User: What surface of the target does the binder cover?

Model: The antibody Fv covers a patch of helices and loops on an actinomycete monooxygenase, where prolines and other nonpolar residues lie among charged side chains. All structures and binding effects here are inferred by computation, not observed.

User: The target sequence is: MTVTVLMDIPLRADTADVDAAFLHDLPATAGFPGNELTEVLSDESRPGTLTLLTRWASGAAYDEYVAWRRTPEGATRLPDIAAGPPSVRRFSSRLSFDET

The starting Fv, numbered sequentially along each chain, is: VH: EVKLEESGGGLVQAGGSMKLSCVASGFTFSDHFMNWVRQSPEKGLEWVAEIRNKLNDYATHYAESVKGRFSISRDDSRSTVYLQMNNLRAEDTGIYYCTRTEFRIPQAWAYWGQGTSVTVSS VL: DIVLTQSPASLAVSPGQRATISCRPSESLDNNGDALMNWFQQKPGQPPKLLIYATSKLQSGVPARFTGSGSGTDFSLNIHPMEEDDIAMYFCQQRIFVWVTFGGGTKLEIK

With this as the template, how does a candidate with heavy F33D and light D34E fare?

Model: It suffers a large predicted loss. In the template, heavy F33 in CDR-H1 rests against target P72 and A75, and light D34 in CDR-L1 forms a salt bridge with target R70. The candidate has no reliable pose. Putting a charge against nonpolar residues is plausibly costly, though the longer acid may contribute.

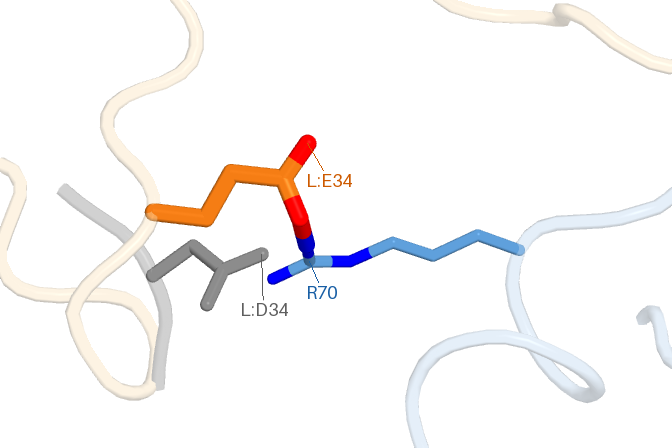
Light D34E beside target R70, with the old side chain gray, the new one orange and target residues blue. In every panel, a dashed line is a polar contact in that particular model; the text follows the consensus of the predictions, so the two can differ.

User: What about heavy N56M with light L36F?

Model: Computed binding goes down sharply. Heavy N56 in CDR-H2 hydrogen-bonds to the backbone of target P72, which methionine cannot reproduce. Light L36 in CDR-L1 lies against target R70, where a ring may be too bulky. The candidate's placement is uncertain, so both explanations are tentative.

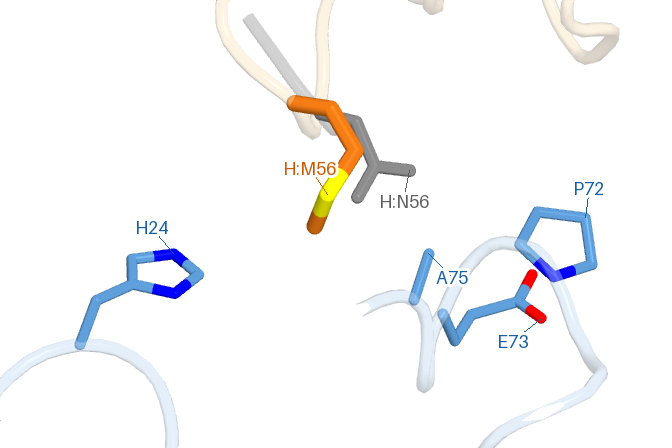
Heavy N56M with target H24, P72, E73 and A75.

User: And light N32M with light W99Y?

Model: Predicted binding is much weaker, and no dependable pose emerges. Light N32 only grazes target V88, whereas light W99 in CDR-L3 spans target A82 through P86. Tyrosine's smaller ring may cover that loop poorly, although its effect is not isolated.

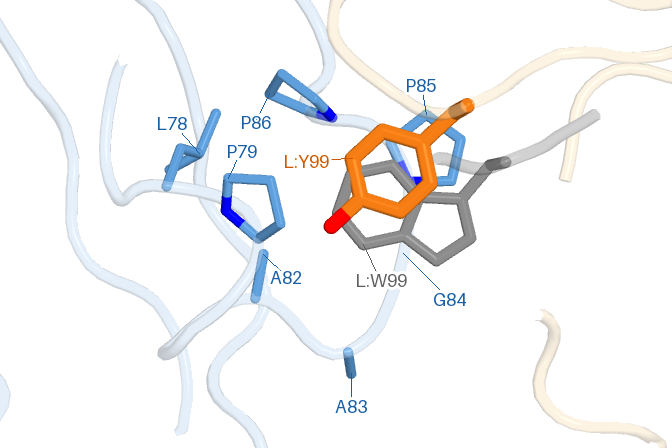
Light W99Y with target L78, P79 and A82 through P86.

User: How do heavy F33Y and heavy D57S compare?

Model: The candidate is far inferior by the score, with its position unresolved. Tyrosine adds a hydroxyl to the ring that meets target P72 and A75, while serine removes the CDR-H2 charge paired with target R77. Either could be responsible.

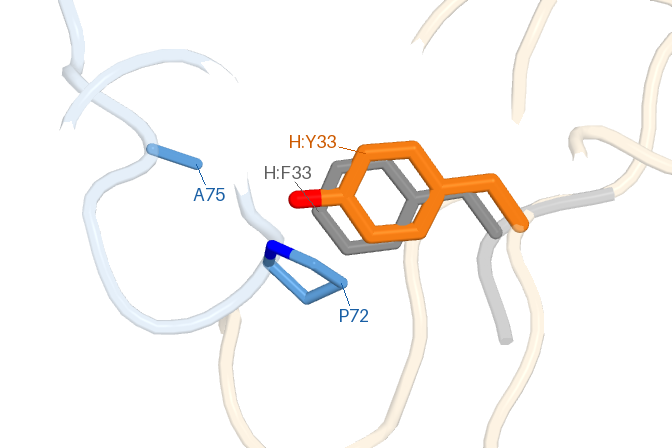
Heavy F33Y with target P72 and A75.

User: What happens with heavy P106K and light L36I?

Model: The predicted effect is negative. Both original residues touch target R70. Isoleucine still does, but lysine in CDR-H3 puts a positive charge beside it. Heavy R52 also comes near target R77, so repulsion may outweigh the new contacts of light N32 with target V88 and light G33 with target R70.

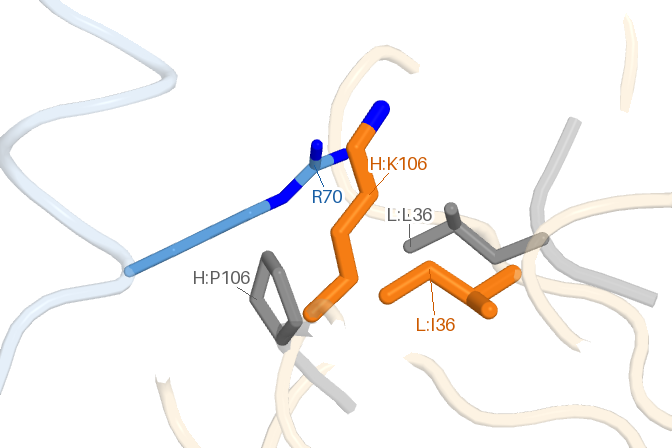
Heavy P106K and light L36I around target R70.

User: And heavy F33L with heavy R52F?

Model: Computed binding falls steeply, leaving no trustworthy pose. Leucine replaces the ring against target P72 and A75, and phenylalanine cannot make the hydrogen bond from heavy R52 in CDR-H2 to the backbone of target T76. Added hydrophobicity seems a poor replacement for these particular fits.

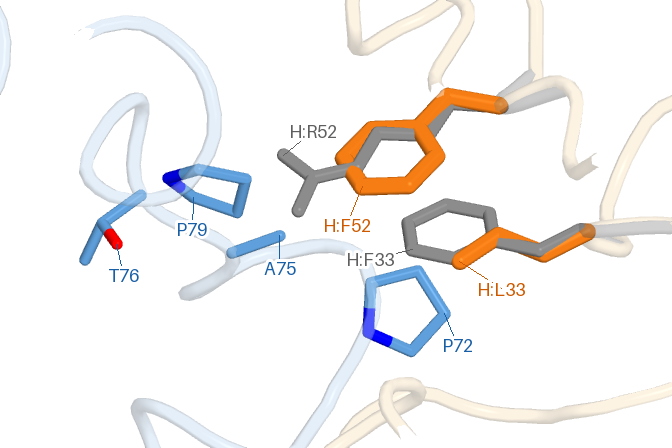
Heavy R52F and F33L, overlaid on the earlier design's pose, with target P72, A75, T76 and P79.

User: What of heavy F103W with light F97V?

Model: This is a large predicted loss. Heavy F103 in CDR-H3 sits on target P72, and light F97 in CDR-L3 reaches target L78, P79 and P86. Tryptophan may crowd the first site or valine underfill the second, but the candidate's pose is too uncertain to tell.

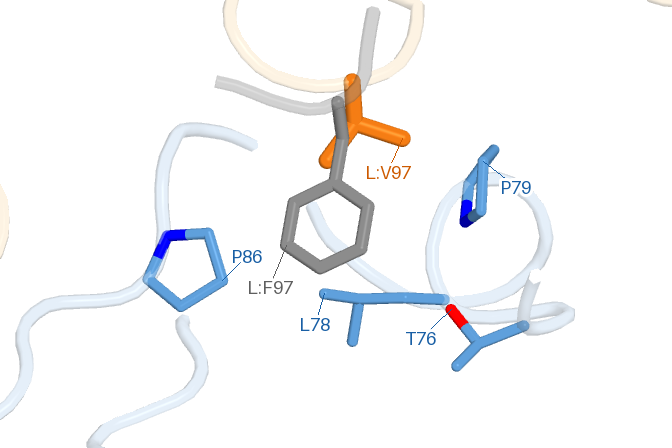
Light F97V with target T76, L78, P79 and P86.

User: How about heavy Q107G and light G33D?

Model: Predicted binding is about unchanged, so the template stays. Heavy Q107 loses only a glancing touch on target R70. Light G33 has no stable contact, and aspartate there gains a salt bridge with target R90. The cost of shedding water, or of a more flexible CDR-H3, may offset it.

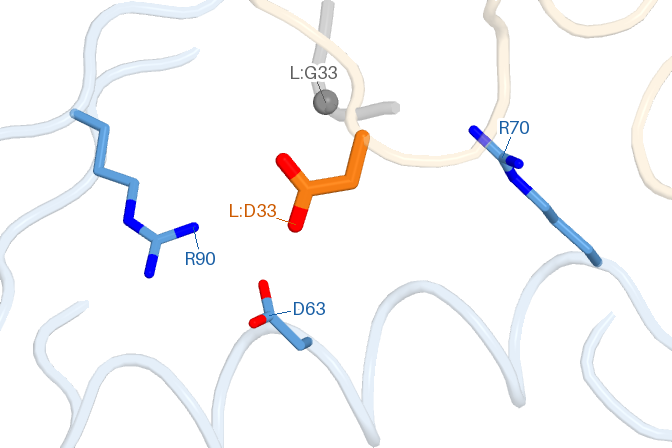
Light G33D with target D63, R70 and R90.

User: And heavy L55V with light G33E?

Model: The candidate is inferior by the score. Glutamate lies along target R90 and forms a salt bridge, and light N32 gains a hydrogen bond to the backbone of target P86. However, the shorter valine in CDR-H2 loses leucine's contact with target E73, and heavy P106 leaves target R70. The lost packing may matter more.

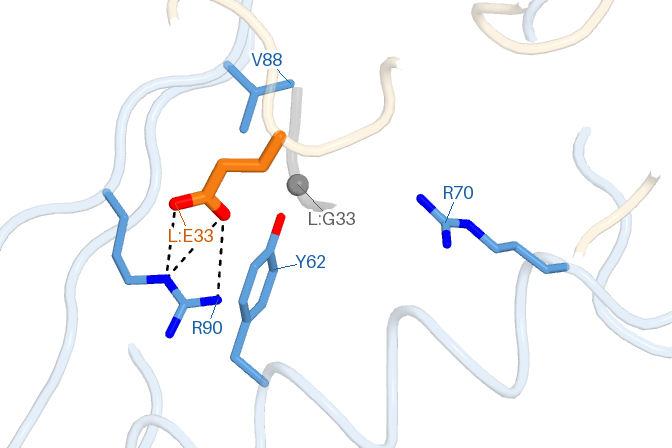
Light G33E with target Y62, R70, V88 and R90.

User: What do heavy D31E and light V98F do?

Model: Computed binding goes down. Either acid in CDR-H1 just brushes target P72. Phenylalanine in CDR-L3 keeps valine's contact with target P79, and light F97 additionally reaches target M7. These contacts do not explain the loss.

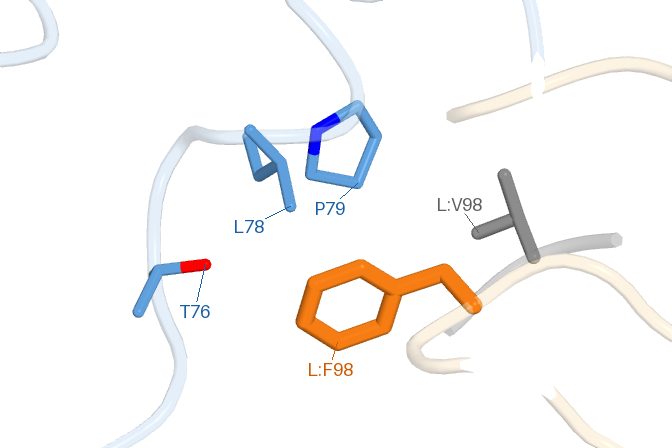
Light V98F with target T76, L78 and P79.

User: And heavy R52G with light L36Y?

Model: The predicted effect is strongly negative, and the Fv cannot be placed with confidence. Glycine removes the side chain bonded to the backbone of target T76, and tyrosine brings a bulky ring to the leucine site beside target R70. Both are plausible causes.

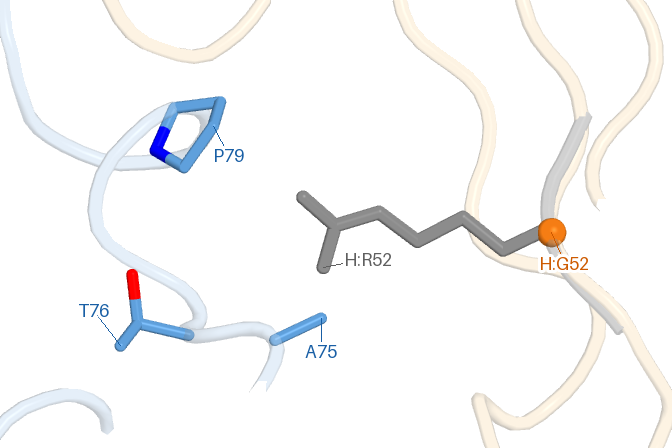
Heavy R52G, overlaid on the earlier design's pose, with target A75, T76 and P79.

User: How does heavy R52M fare with heavy F103L?

Model: Predicted binding is weaker. Methionine trades the hydrogen bond to target T76 for packing against target A75, while leucine stays on target P72. Every heavy R52 replacement accompanies a loss, suggesting that its polar contact matters, though none is made alone.

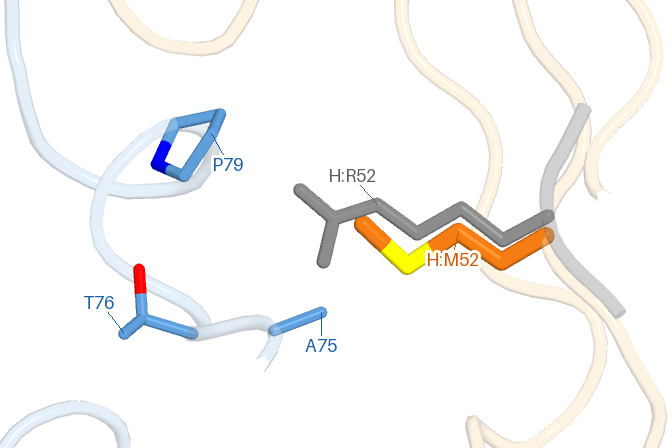
Heavy R52M with target A75, T76 and P79.

User: What about heavy F103I with light F97L?

Model: This is a predicted gain, and the candidate becomes the template. Isoleucine keeps the contact with target P72. Leucine holds target L78 and P79, though it no longer reaches P86. Compact aliphatic side chains may fit more comfortably than the rings, but neither substitution can take the credit alone.

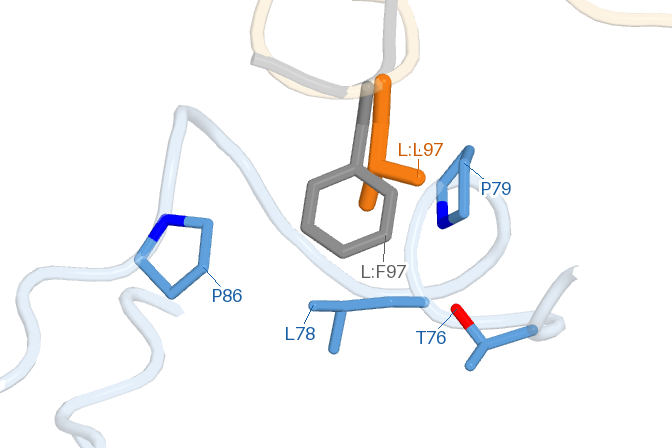
Light F97L with target T76, L78, P79 and P86.

User: On that template, what do light N32Q and light L97H do?

Model: Computed binding holds roughly level, and neither is kept. Light N32 hydrogen-bonds to target Y62 in this template, whereas glutamine merely skims target P85 through V88. Histidine retains target L78 but loses P79. The contacts do not show why these losses cost so little.

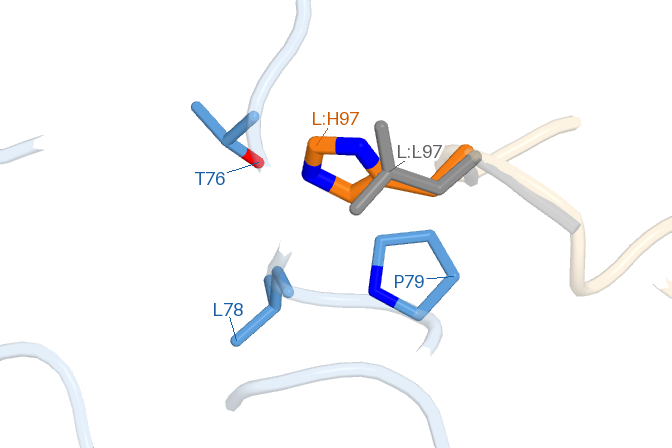
Light L97H with target T76, L78 and P79.

User: And light N32V with light V98W?

Model: The candidate is markedly inferior by the score. Valine gives up the hydrogen bond to target Y62 and only grazes target P86 and V88. Tryptophan extends beyond target P79 to L78 and A82, but light L97 shifts from target L78 and P79 to P86, and light W99 loses target P79. The large ring appears to displace its neighbours.

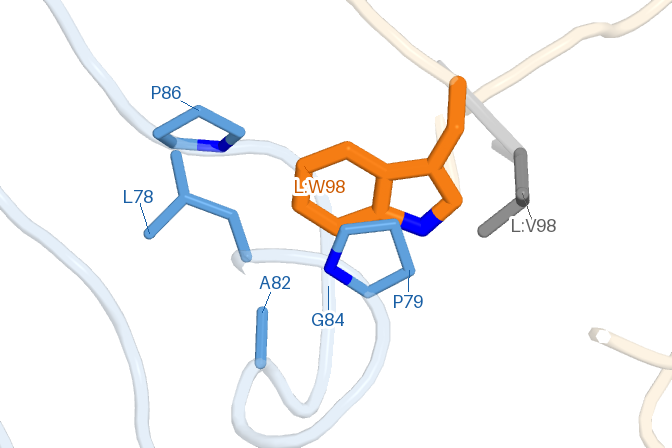
Light V98W with target L78, P79, A82, G84 and P86.

User: How about heavy D57L and heavy I103G?

Model: The predicted effect is negative. Leucine forfeits the salt bridge with target R77 and finds no lasting contact, while glycine hardly reaches target P72, which isoleucine covers. Losing either the charge pair or the nonpolar cover could account for it.

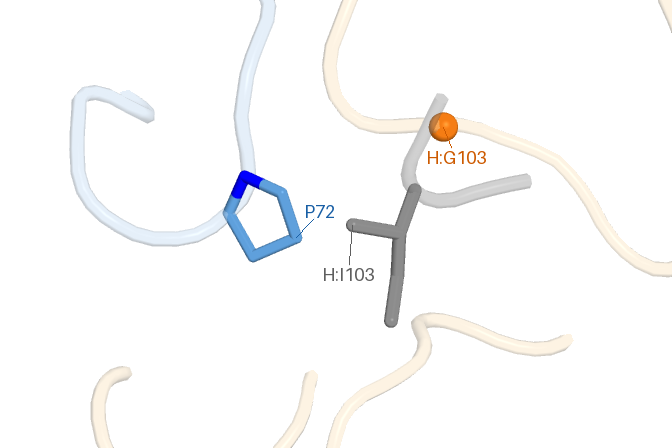
Heavy I103G with target P72.

User: What happens with heavy H32Y and heavy W109F?

Model: Computed binding goes up, and both substitutions enter the template. Neither position, in CDR-H1 and CDR-H3 respectively, has a steady target contact before or after, and light W99 loses its touch on target P79. The contacts do not explain the gain, though better support for the loops is possible.

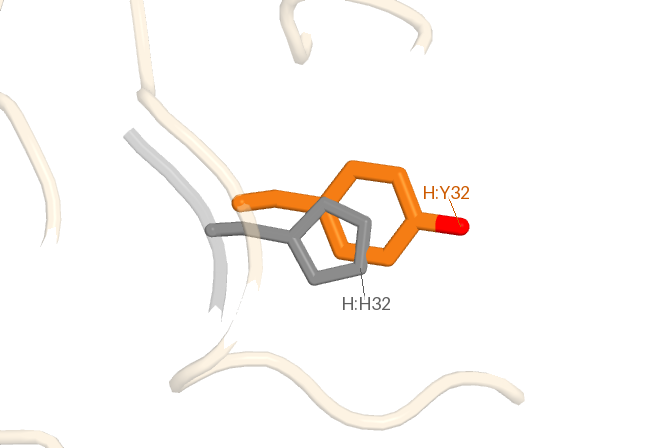
Heavy H32Y, with no target residue close enough to be drawn.

User: And heavy T101I with light L97F?

Model: Predicted binding is far weaker. Heavy 101 in CDR-H3 stays clear of the target with either residue, and phenylalanine touches target L78, P79 and P86, as leucine does in this template. The contacts offer no explanation, and an indirect effect on loop shape is only a guess.

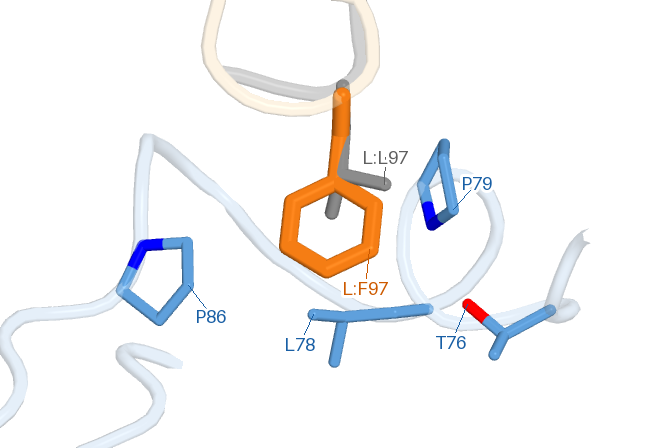
Light L97F with target T76, L78, P79 and P86.

User: Which design is best overall?

Model: The template carrying heavy H32Y, F103I and W109F with light F97L is superior to the start by the score, and its predicted interface is confident.

Its sequence is: VH: EVKLEESGGGLVQAGGSMKLSCVASGFTFSDYFMNWVRQSPEKGLEWVAEIRNKLNDYATHYAESVKGRFSISRDDSRSTVYLQMNNLRAEDTGIYYCTRTEIRIPQAFAYWGQGTSVTVSS VL: DIVLTQSPASLAVSPGQRATISCRPSESLDNNGDALMNWFQQKPGQPPKLLIYATSKLQSGVPARFTGSGSGTDFSLNIHPMEEDDIAMYFCQQRILVWVTFGGGTKLEIK

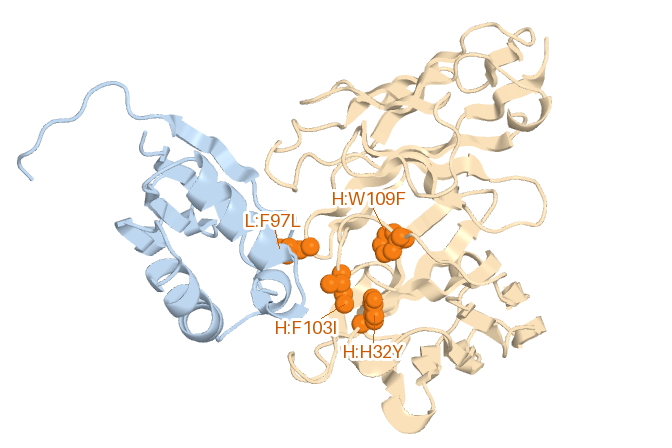
The whole final complex, with the target pale blue, the binder pale orange and side chains differing from the start as orange spheres.

User: What does this target want from a binder?

Model: The predictions favor close nonpolar cover for its prolines. Heavy F33 and I103 meet target P72, light L97 and V98 meet target P79, and light I96 and the broad ring of light W99 cover the stretch from target A82 to P86. Heavy L55 and P106 add packing against target E73 and R70.

Around this, they favor polar partners: heavy R52 and N56 for the backbone of target T76 and P72, and acidic heavy D57 for target R77. Framework heavy H61 also hydrogen-bonds to target D80, though it is never varied.

They argue against replacing heavy F33 or those polar partners, placing a positive charge beside target R70, or putting aromatic rings at light 36 or 98. An added salt bridge to target R90 comes with no net predicted gain. Because the substitutions all come in pairs, each preference for a single position remains an inference.